# Designing a nanobody against a Pcc1-like subunit

The target is a Pcc1-like subunit of KEOPS, a complex involved in modifying transfer RNA. The binder is a nanobody, a single antibody domain with binding loops called CDR1, CDR2 and CDR3.

Target sequence: MTEIAVEYAAGNRLRSEAETARRLIDAYLGDRPDVDRVTLSPSGESVFCVSVEGDRIWCTDTREWIDSMEAVTAARRRLSELS

Starting nanobody: QVQLVESGGGLVQTGGSLRLSCAASGRTDGTVVVGWFRQAPGKEREFVSSIFLLFGDTFYANSVKGRFTISRDNAKNTVYLQMNSLKAEDTAVYYCAALSAGGGPSSDPEGYKYWGQGTQVTVSS

Computed backbone of the complex, before any changes:
């Protein structure tokens, strides 16, 4: 069972975008038998990343538009590698 | 809202093959997984296989891995279960079912809201 986390710089603007990404990842990947949970993980670093089992597998520059489907695709690809 | 109809069951000898079909109709836009389950007399319904419709990821119970293949035909709204190297223990009524996002693990029958009527598979020696 695998944990997927959305790591984000703590702040009002990025938390809303992080929850959007978390919900989308959960909608597409959360019901897979190999996924335990999809969570938010606030960070003191200036990051926006998706982690699988604590390993950052997708990150984006927080100054740019955040594409949550790229995050879903990256998380799905990592899950495929782990199985 | 979603109607599912299985077909392709029948009587086959050990070592034989069958292909089951699951045709979906109605409002299918909320479905994220199609799963196959089976139930033998006196046993609980057991997970066989599932396919996630967006990316095509597939999952199998350990008892059928390498013998069964789940697939779909996007043009026909149909999911298939190819069953090869059939054994007596595969004898059961096979059901297809549809799962919406957030319904829980695709291997858990309790989360599936829409079920077909079932098709009998009988494997004789």
């Amino acid at each position: 069972m695998t944990e997927i986390a959305v790591e984000y710089a703590a702040g009002n603007r990025l938390r809303s975008e992080a929850e959007t990404a978390r919900r989308l990842i959960d909608a597409y990947l959360g019901d897979r038998p190999d996924v335990d949970r999809v969570t938010l993980s606030p960070s003191g670093e200036s990051v926006f990343c998706v982690s699988v089992e604590g390993d950052r597998i997708w990150c984006t520059d927080t100054r740019e538009w955040i594409d949550s489907m790229e995050a879903v695709t990256a998380a799905r690809r990592r899950l495929s590698e782990l199985s | 809202q979603v109607q599912l109809v299985e077909s392709g069951g029948g009587l086959v000898q050990t070592g034989g093959s069958l292909r089951l079909s699951c045709a979906a109709s109605g409002r299918t836009d909320g479905t994220v997984v199609v799963g196959w389950f089976r139930q033998a007399p006196g046993k609980e319904r057991e997970f066989v296989s599932s396919i996630f419709l967006l990316f095509g990821d597939t999952f199998y119970a350990n008892s059928v891995k390498g013998r069964f293949t789940i697939s779909r035909d996007n043009a026909k709204n149909t999911v298939y279960l190819q069953m090869n190297s059939l054994k007596a223990e595969d004898t059961a009524v096979y059901y297809c079912a549809a799962l919406s996002a957030g319904g829980g693990p695709s291997s858990d029958p309790e989360g599936y809201k829409y079920w077909g009527q079932g098709t009998q598979v009988t494997v004789s020696s």

The target site spans a helical stretch at Ala27, Tyr28 and Leu29, the following loop of Asp31, Arg32, Pro33 and Asp34, and a helix carrying Met69, Val72 and Arg76. Numbering is sequential along each chain, rather than following an antibody scheme.

All structures and effects on binding here are computed, not measured. Every mutation is in the binder, and each variant is made from and compared with the running best, initially the starting nanobody.

## CDR2 and the surrounding loops

What happens with Val32→Ile in CDR1, Leu54→Phe in CDR2, and Ala101→Pro and Ser107→Thr in CDR3?

Prediction: The variant ranks higher and becomes the running best. Ile32 and Thr107 reach the target's Asp31 and Pro33 respectively, where their predecessors have no steady contact. Phe54 keeps the target's Tyr28 and adds Met69, while Pro101 stays against its Ala27. The binder's Phe55 also gains the target's Leu29, although binder Gly103 loses a backbone hydrogen bond to target Asp31. Fuller packing plausibly helps, but no single mutation can take the credit.

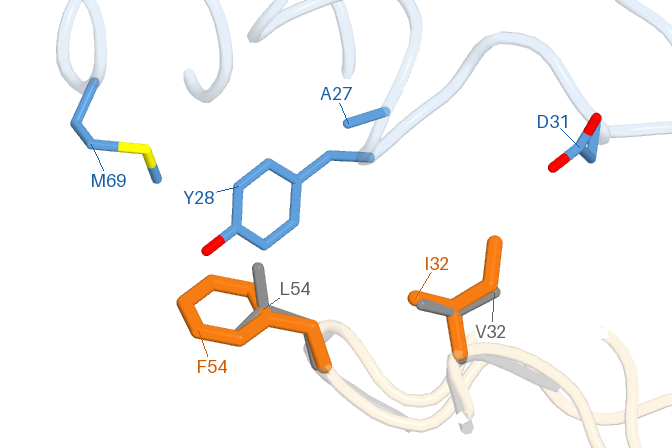
Leu54→Phe and Val32→Ile are shown near the target's Ala27, Tyr28, Asp31 and Met69, with old side chains gray, new ones orange and target residues blue. Only one of the repeated predictions is pictured each time, with dashes for its possible hydrogen bonds; the description keeps to bonds found in a majority of the models.

How does Phe52→Met in CDR2 fare?

Prediction: It ranks far lower. Phe52 lies across the target's Asp31, Arg32 and Pro33, whereas methionine holds only Arg32. A flexible chain, though still hydrophobic, seems a poor substitute for a broad ring here.

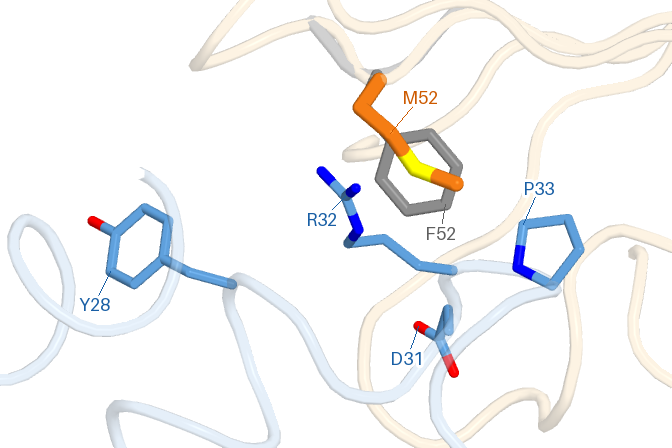
Phe52→Met is shown beside the target's Asp31, Arg32 and Pro33.

What follows from Phe59→Leu in CDR2 with Leu99→Met in CDR3?

Prediction: The pair underperforms badly in silico. In the running best, Phe59 rests against the target's Arg32 and Pro33, and Leu99 against its Asp31. The variant cannot be placed reliably, so its contacts are unknown and either mutation could be responsible.

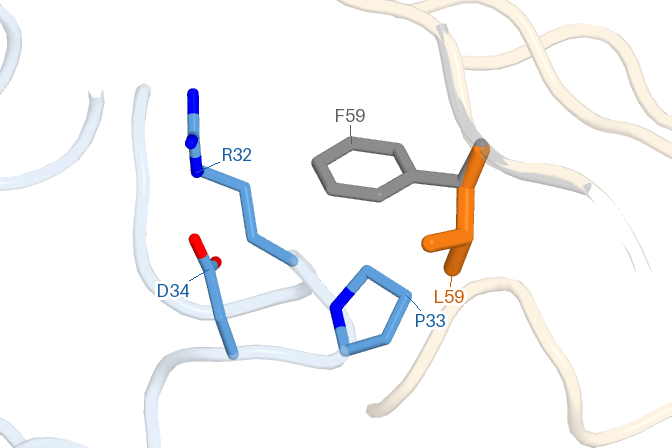
Phe59→Leu is overlaid on the earlier design's pose, near the target's Arg32, Pro33 and Asp34.

And if Phe59→Leu is paired with Thr107→Ile?

Prediction: This is expected to be a much weaker binder. Both original residues touch the target's Pro33, and the variant has no dependable binding position. Suspicion falls on Leu59, shared with the previous variant, though it is never tested alone.

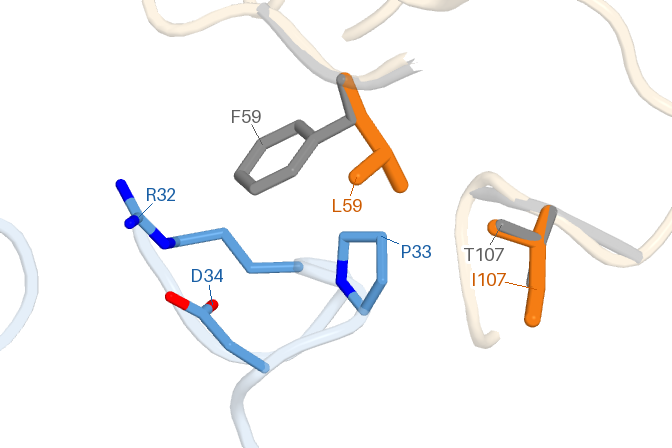
Phe59→Leu and Thr107→Ile are laid onto the earlier pose, beside the target's Arg32, Pro33 and Asp34.

What is the effect of Phe54→Val and Asp57→Gln, both in CDR2?

Prediction: The ranking falls steeply, and the modelled arrangement is uncertain. Valine offers less surface than the ring that meets the target's Tyr28 and Met69. Neutral glutamine cannot reproduce the salt bridges from Asp57 to the target's Arg32 and Arg76. Either loss could matter.

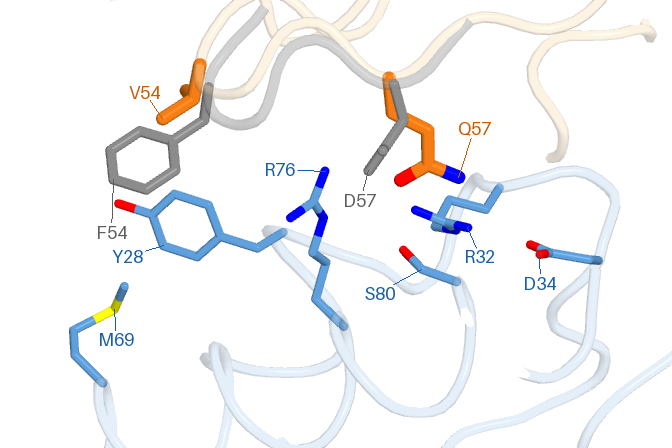
Asp57→Gln and Phe54→Val are superimposed on the earlier pose, near the target's Tyr28, Arg32, Met69 and Arg76.

How do Ile32→Arg, Phe55→Asp, Pro105→Asn and Thr107→Leu perform together?

Prediction: They underperform by a wide margin in silico, with no trustworthy pose. Beforehand, binder Ile32 touches the target's Asp31, Pro105 grazes it, and Thr107 meets the target's Pro33. Phe55, in CDR2, nestles among the target's Tyr28, Leu29, Val72 and Arg76. A charge in that largely nonpolar patch is probably costly, but the four effects cannot be separated.

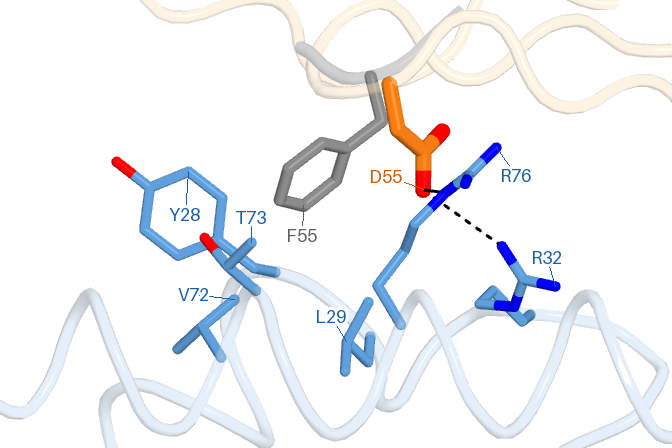
Phe55→Asp is shown among the target's Tyr28, Leu29, Val72 and Arg76.

What does Phe59→Ser do on its own?

Prediction: It ranks far lower, and the binder's placement becomes unreliable. This isolates position 59 as important. Small, polar serine presumably cannot cover the target's Arg32 and Pro33 as the ring does.

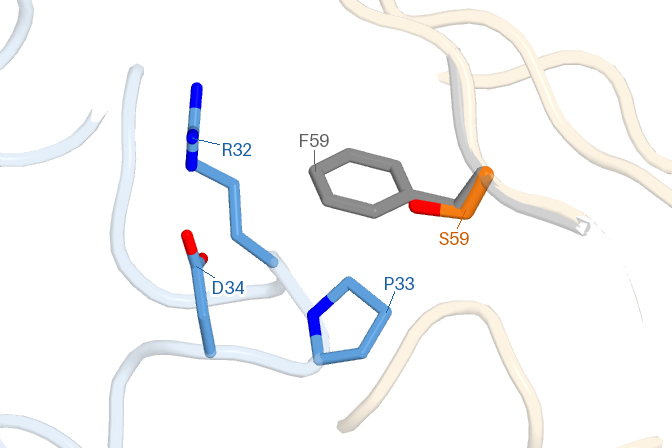
Phe59→Ser is mapped onto the earlier pose, next to the target's Arg32, Pro33 and Asp34.

What about Phe55→Gln with Pro105→Asn in CDR3?

Prediction: A much weaker binder is expected, again without a settled pose. Pro105 only brushes the target's Asp31, so losing the Phe55 ring beside the target's Leu29 and Val72 is the likelier cause. Still, removing a proline could also loosen CDR3.

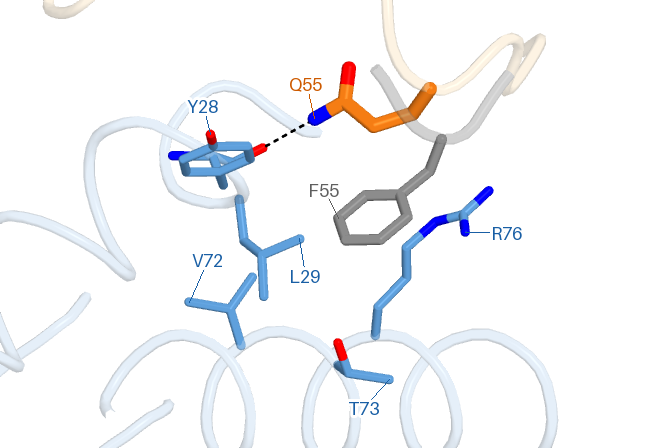
Phe55→Gln is drawn with the target's Tyr28, Leu29, Val72 and Arg76.

## CDR3 and the target's Asp31

How does Leu99→Arg change things?

Prediction: It outperforms the running best in silico and is carried forward. Leucine merely rests against the target's Asp31, while arginine keeps that contact and adds a salt bridge. The charge pairing apparently outweighs the loss of a backbone hydrogen bond from binder Gly104 to the same aspartate.

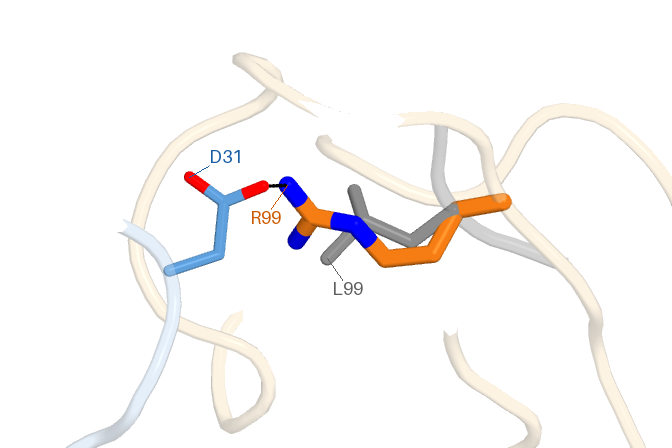
Leu99→Arg is shown next to the target's Asp31.

What comes of Thr31→Ile in CDR1 together with Arg99→Lys?

Prediction: The variant ranks higher, and both mutations join the running best. Lysine retains the salt bridge to the target's Asp31 without arginine's additional packing. Binder position 31 has no steady target contact before or after. These contacts do not explain the gain or show which mutation supplies it.

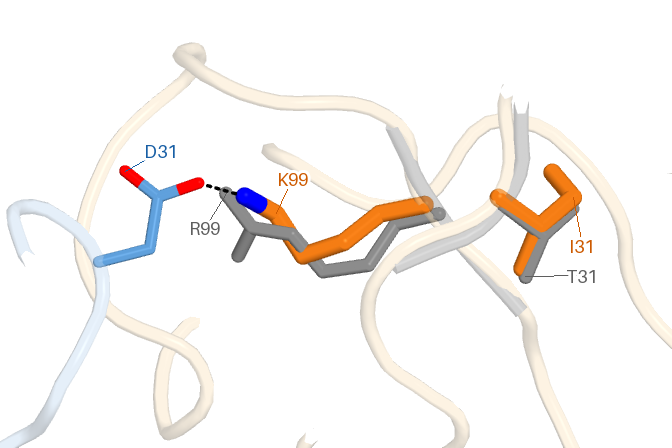
Arg99→Lys and Thr31→Ile are shown with the target's Asp31.

## The target's helices and adjoining loop

How do Phe54→Asn and Phe59→Tyr fare together?

Prediction: They rank far lower. Asn54 still touches the target's Tyr28 and hydrogen bonds to its backbone, but loses Met69. Binder Phe55 also picks up that tyrosine. Tyr59 hydrogen bonds to the target's Arg32 and Asp34, while giving up the packing against Asp34 that Phe59 has in the running best. The new polar contacts seem not to repay the lost packing.

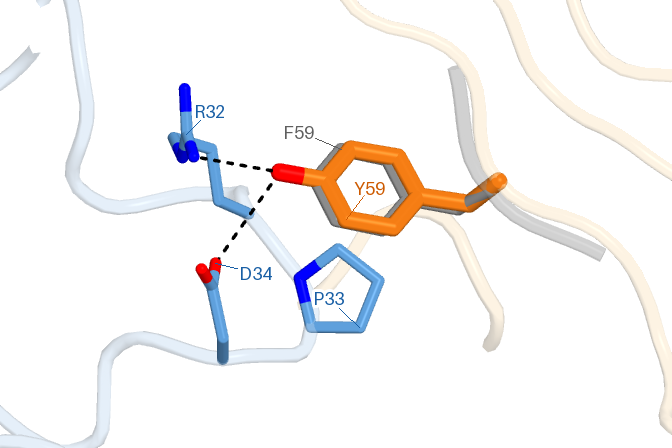
Phe59→Tyr is drawn beside the target's Arg32, Pro33 and Asp34.

What happens when Phe54→Tyr accompanies Ser100→Trp, Gly104→Pro and Pro105→Phe in CDR3?

Prediction: The variant is expected to be a far weaker binder. Tyr54 preserves contact with the target's Tyr28 and Met69, and binder positions 100 and 104 still only skim its Asp31. Phe105 now lies against the target's Asp31 and Pro33, but binder Phe52 loses its hold on that proline. The bulkier CDR3 may disturb the existing fit, though no mutation is isolated.

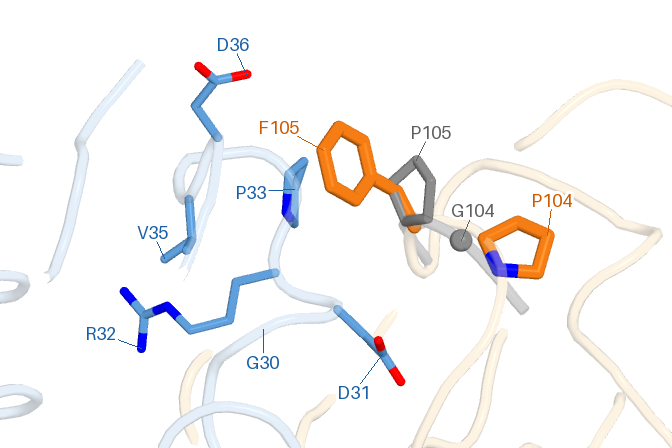
Pro105→Phe and Gly104→Pro are shown near the target's Asp31, Arg32 and Pro33.

What if Phe59→Tyr comes with Pro101→Ser?

Prediction: The pair underperforms in silico. Tyr59 keeps the packing against the target's Arg32, Pro33 and Asp34 and adds hydrogen bonds to Arg32 and Asp34. Ser101 still touches the target's Ala27. The contacts leave the decline unexplained, although losing proline's rigidity or partly burying a hydroxyl could contribute.

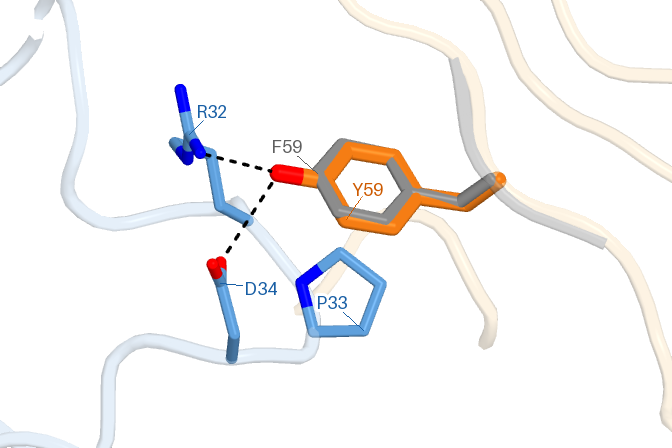
Phe59→Tyr is shown against the target's Arg32, Pro33 and Asp34.

Where do Phe54→Leu, Phe55→Trp, Gly104→Arg and Lys113→Asp leave the design?

Prediction: It ranks lower. Leu54 keeps the target's Tyr28 but loses Met69, and Trp55 keeps the target's Val72 and Arg76 but loses Leu29. In CDR3, Arg104 hardly meets the target's Asp31, position 113 remains without steady contact, and Lys99 gains packing against that aspartate. Thinner coverage of the helices is a plausible cause.

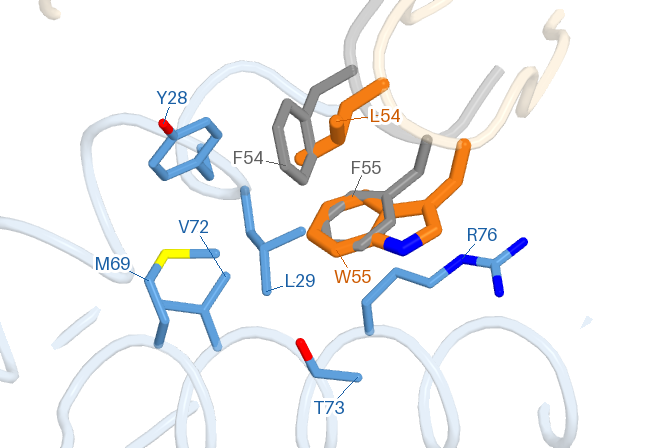
Phe55→Trp and Phe54→Leu are drawn among the target's Tyr28, Leu29, Met69, Val72 and Arg76.

How does Phe55→Leu perform alone?

Prediction: It underperforms heavily in silico. Leucine touches the target's Arg76 and forms a backbone hydrogen bond with it, but loses Leu29 and Val72. Binder Asp57 gains packing against the target's Arg76, while binder Phe52 slips off its Pro33. Hydrophobicity alone appears insufficient, and the ring's size and shape probably matter.

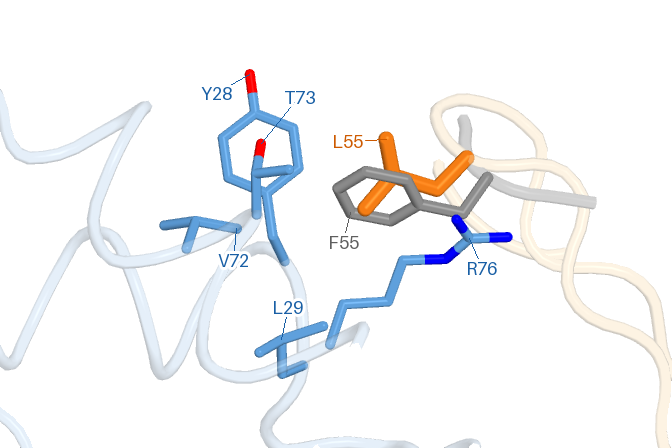
Phe55→Leu is shown near the target's Leu29, Val72 and Arg76.

## The target's Ala27 to Pro33 stretch

What results from Phe52→His with Pro101→Ile?

Prediction: The variant ranks far lower and has no credible docked position. Histidine puts a smaller, more polar ring where Phe52 covers the target's Asp31, Arg32 and Pro33. Isoleucine replaces the rigid proline beside the target's Ala27. Either change could upset the fit.

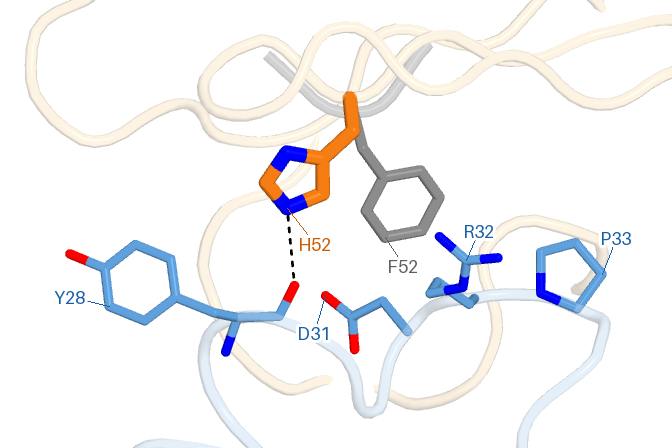
Phe52→His is drawn with the target's Tyr28, Asp31, Arg32 and Pro33.

How does the design respond to Lys99→Glu and Pro101→Leu?

Prediction: It is expected to bind much more weakly, and its pose is unresolved. Glutamate puts a negative charge where lysine pairs with the target's Asp31, so repulsion is a natural inference. Replacing Pro101 beside the target's Ala27 may contribute too.

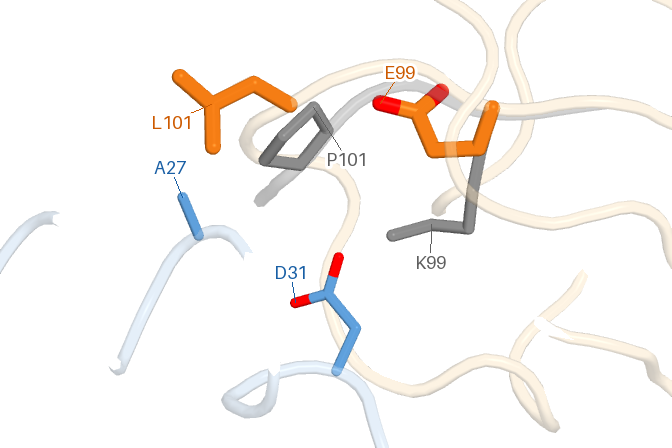
Pro101→Leu and Lys99→Glu are overlaid on the earlier pose, beside the target's Ala27 and Asp31.

What does Phe52→Tyr do by itself?

Prediction: It ranks far lower. Tyrosine still lies against the target's Asp31 and Arg32 and hydrogen bonds to their backbone, but loses Pro33, as methionine does. Accommodating the hydroxyl may shift the ring away from that proline.

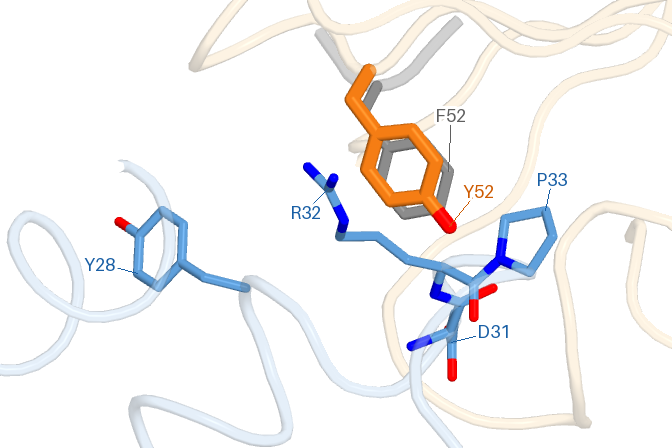
Phe52→Tyr is shown beside the target's Asp31, Arg32 and Pro33.

## What the target asks of a binder

The overall best carries Thr31→Ile, Val32→Ile, Leu54→Phe, Leu99→Lys (by way of arginine), Ala101→Pro and Ser107→Thr. It ranks far higher than the starting nanobody, and its predicted interface is confident.

Final nanobody: QVQLVESGGGLVQTGGSLRLSCAASGRTDGIIVVGWFRQAPGKEREFVSSIFLFFGDTFYANSVKGRFTISRDNAKNTVYLQMNSLKAEDTAVYYCAAKSPGGGPSTDPEGYKYWGQGTQVTVSS

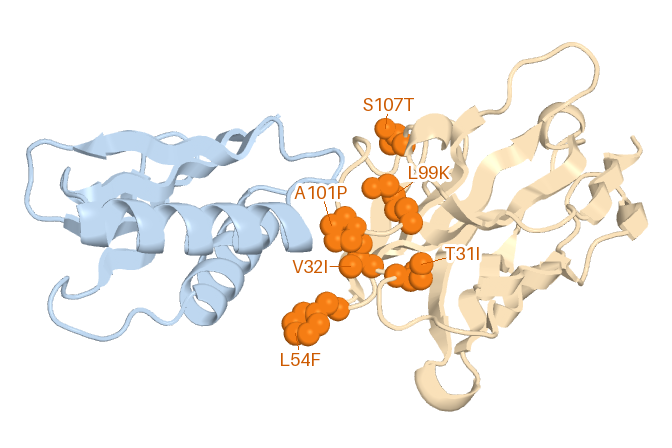
The whole final complex shows the target in pale blue and the binder in pale orange, with side chains that differ from the start as orange spheres.

The predictions favor an aromatic CDR2. Binder Phe52 and Phe59 cover the target's loop around Arg32 and Pro33, and Phe55 meets the target's Leu29, Val72 and Arg76. Single substitutions support the importance of all three. Phenylalanine also looks preferable at binder position 54, spanning the target's Tyr28 and Met69, although it is only tested in combinations.

Charge pairing complements the rings. The predictions favor a positive side chain at binder position 99, facing the target's Asp31. The best design also keeps Asp57 bridging the target's Arg32 and Arg76, Pro101 against its Ala27 and Thr107 against its Pro33, though their individual contributions are not isolated. The backbones of binder Gly102 and Ser106 hydrogen bond to the target's Asp31.

The computed outcomes argue against smaller or more polar replacements for the rings, a negative charge facing the target's Asp31, and changes that pull binder Phe52 off the target's Pro33. Extra hydrogen bonds do not make up for lost ring packing in these variants.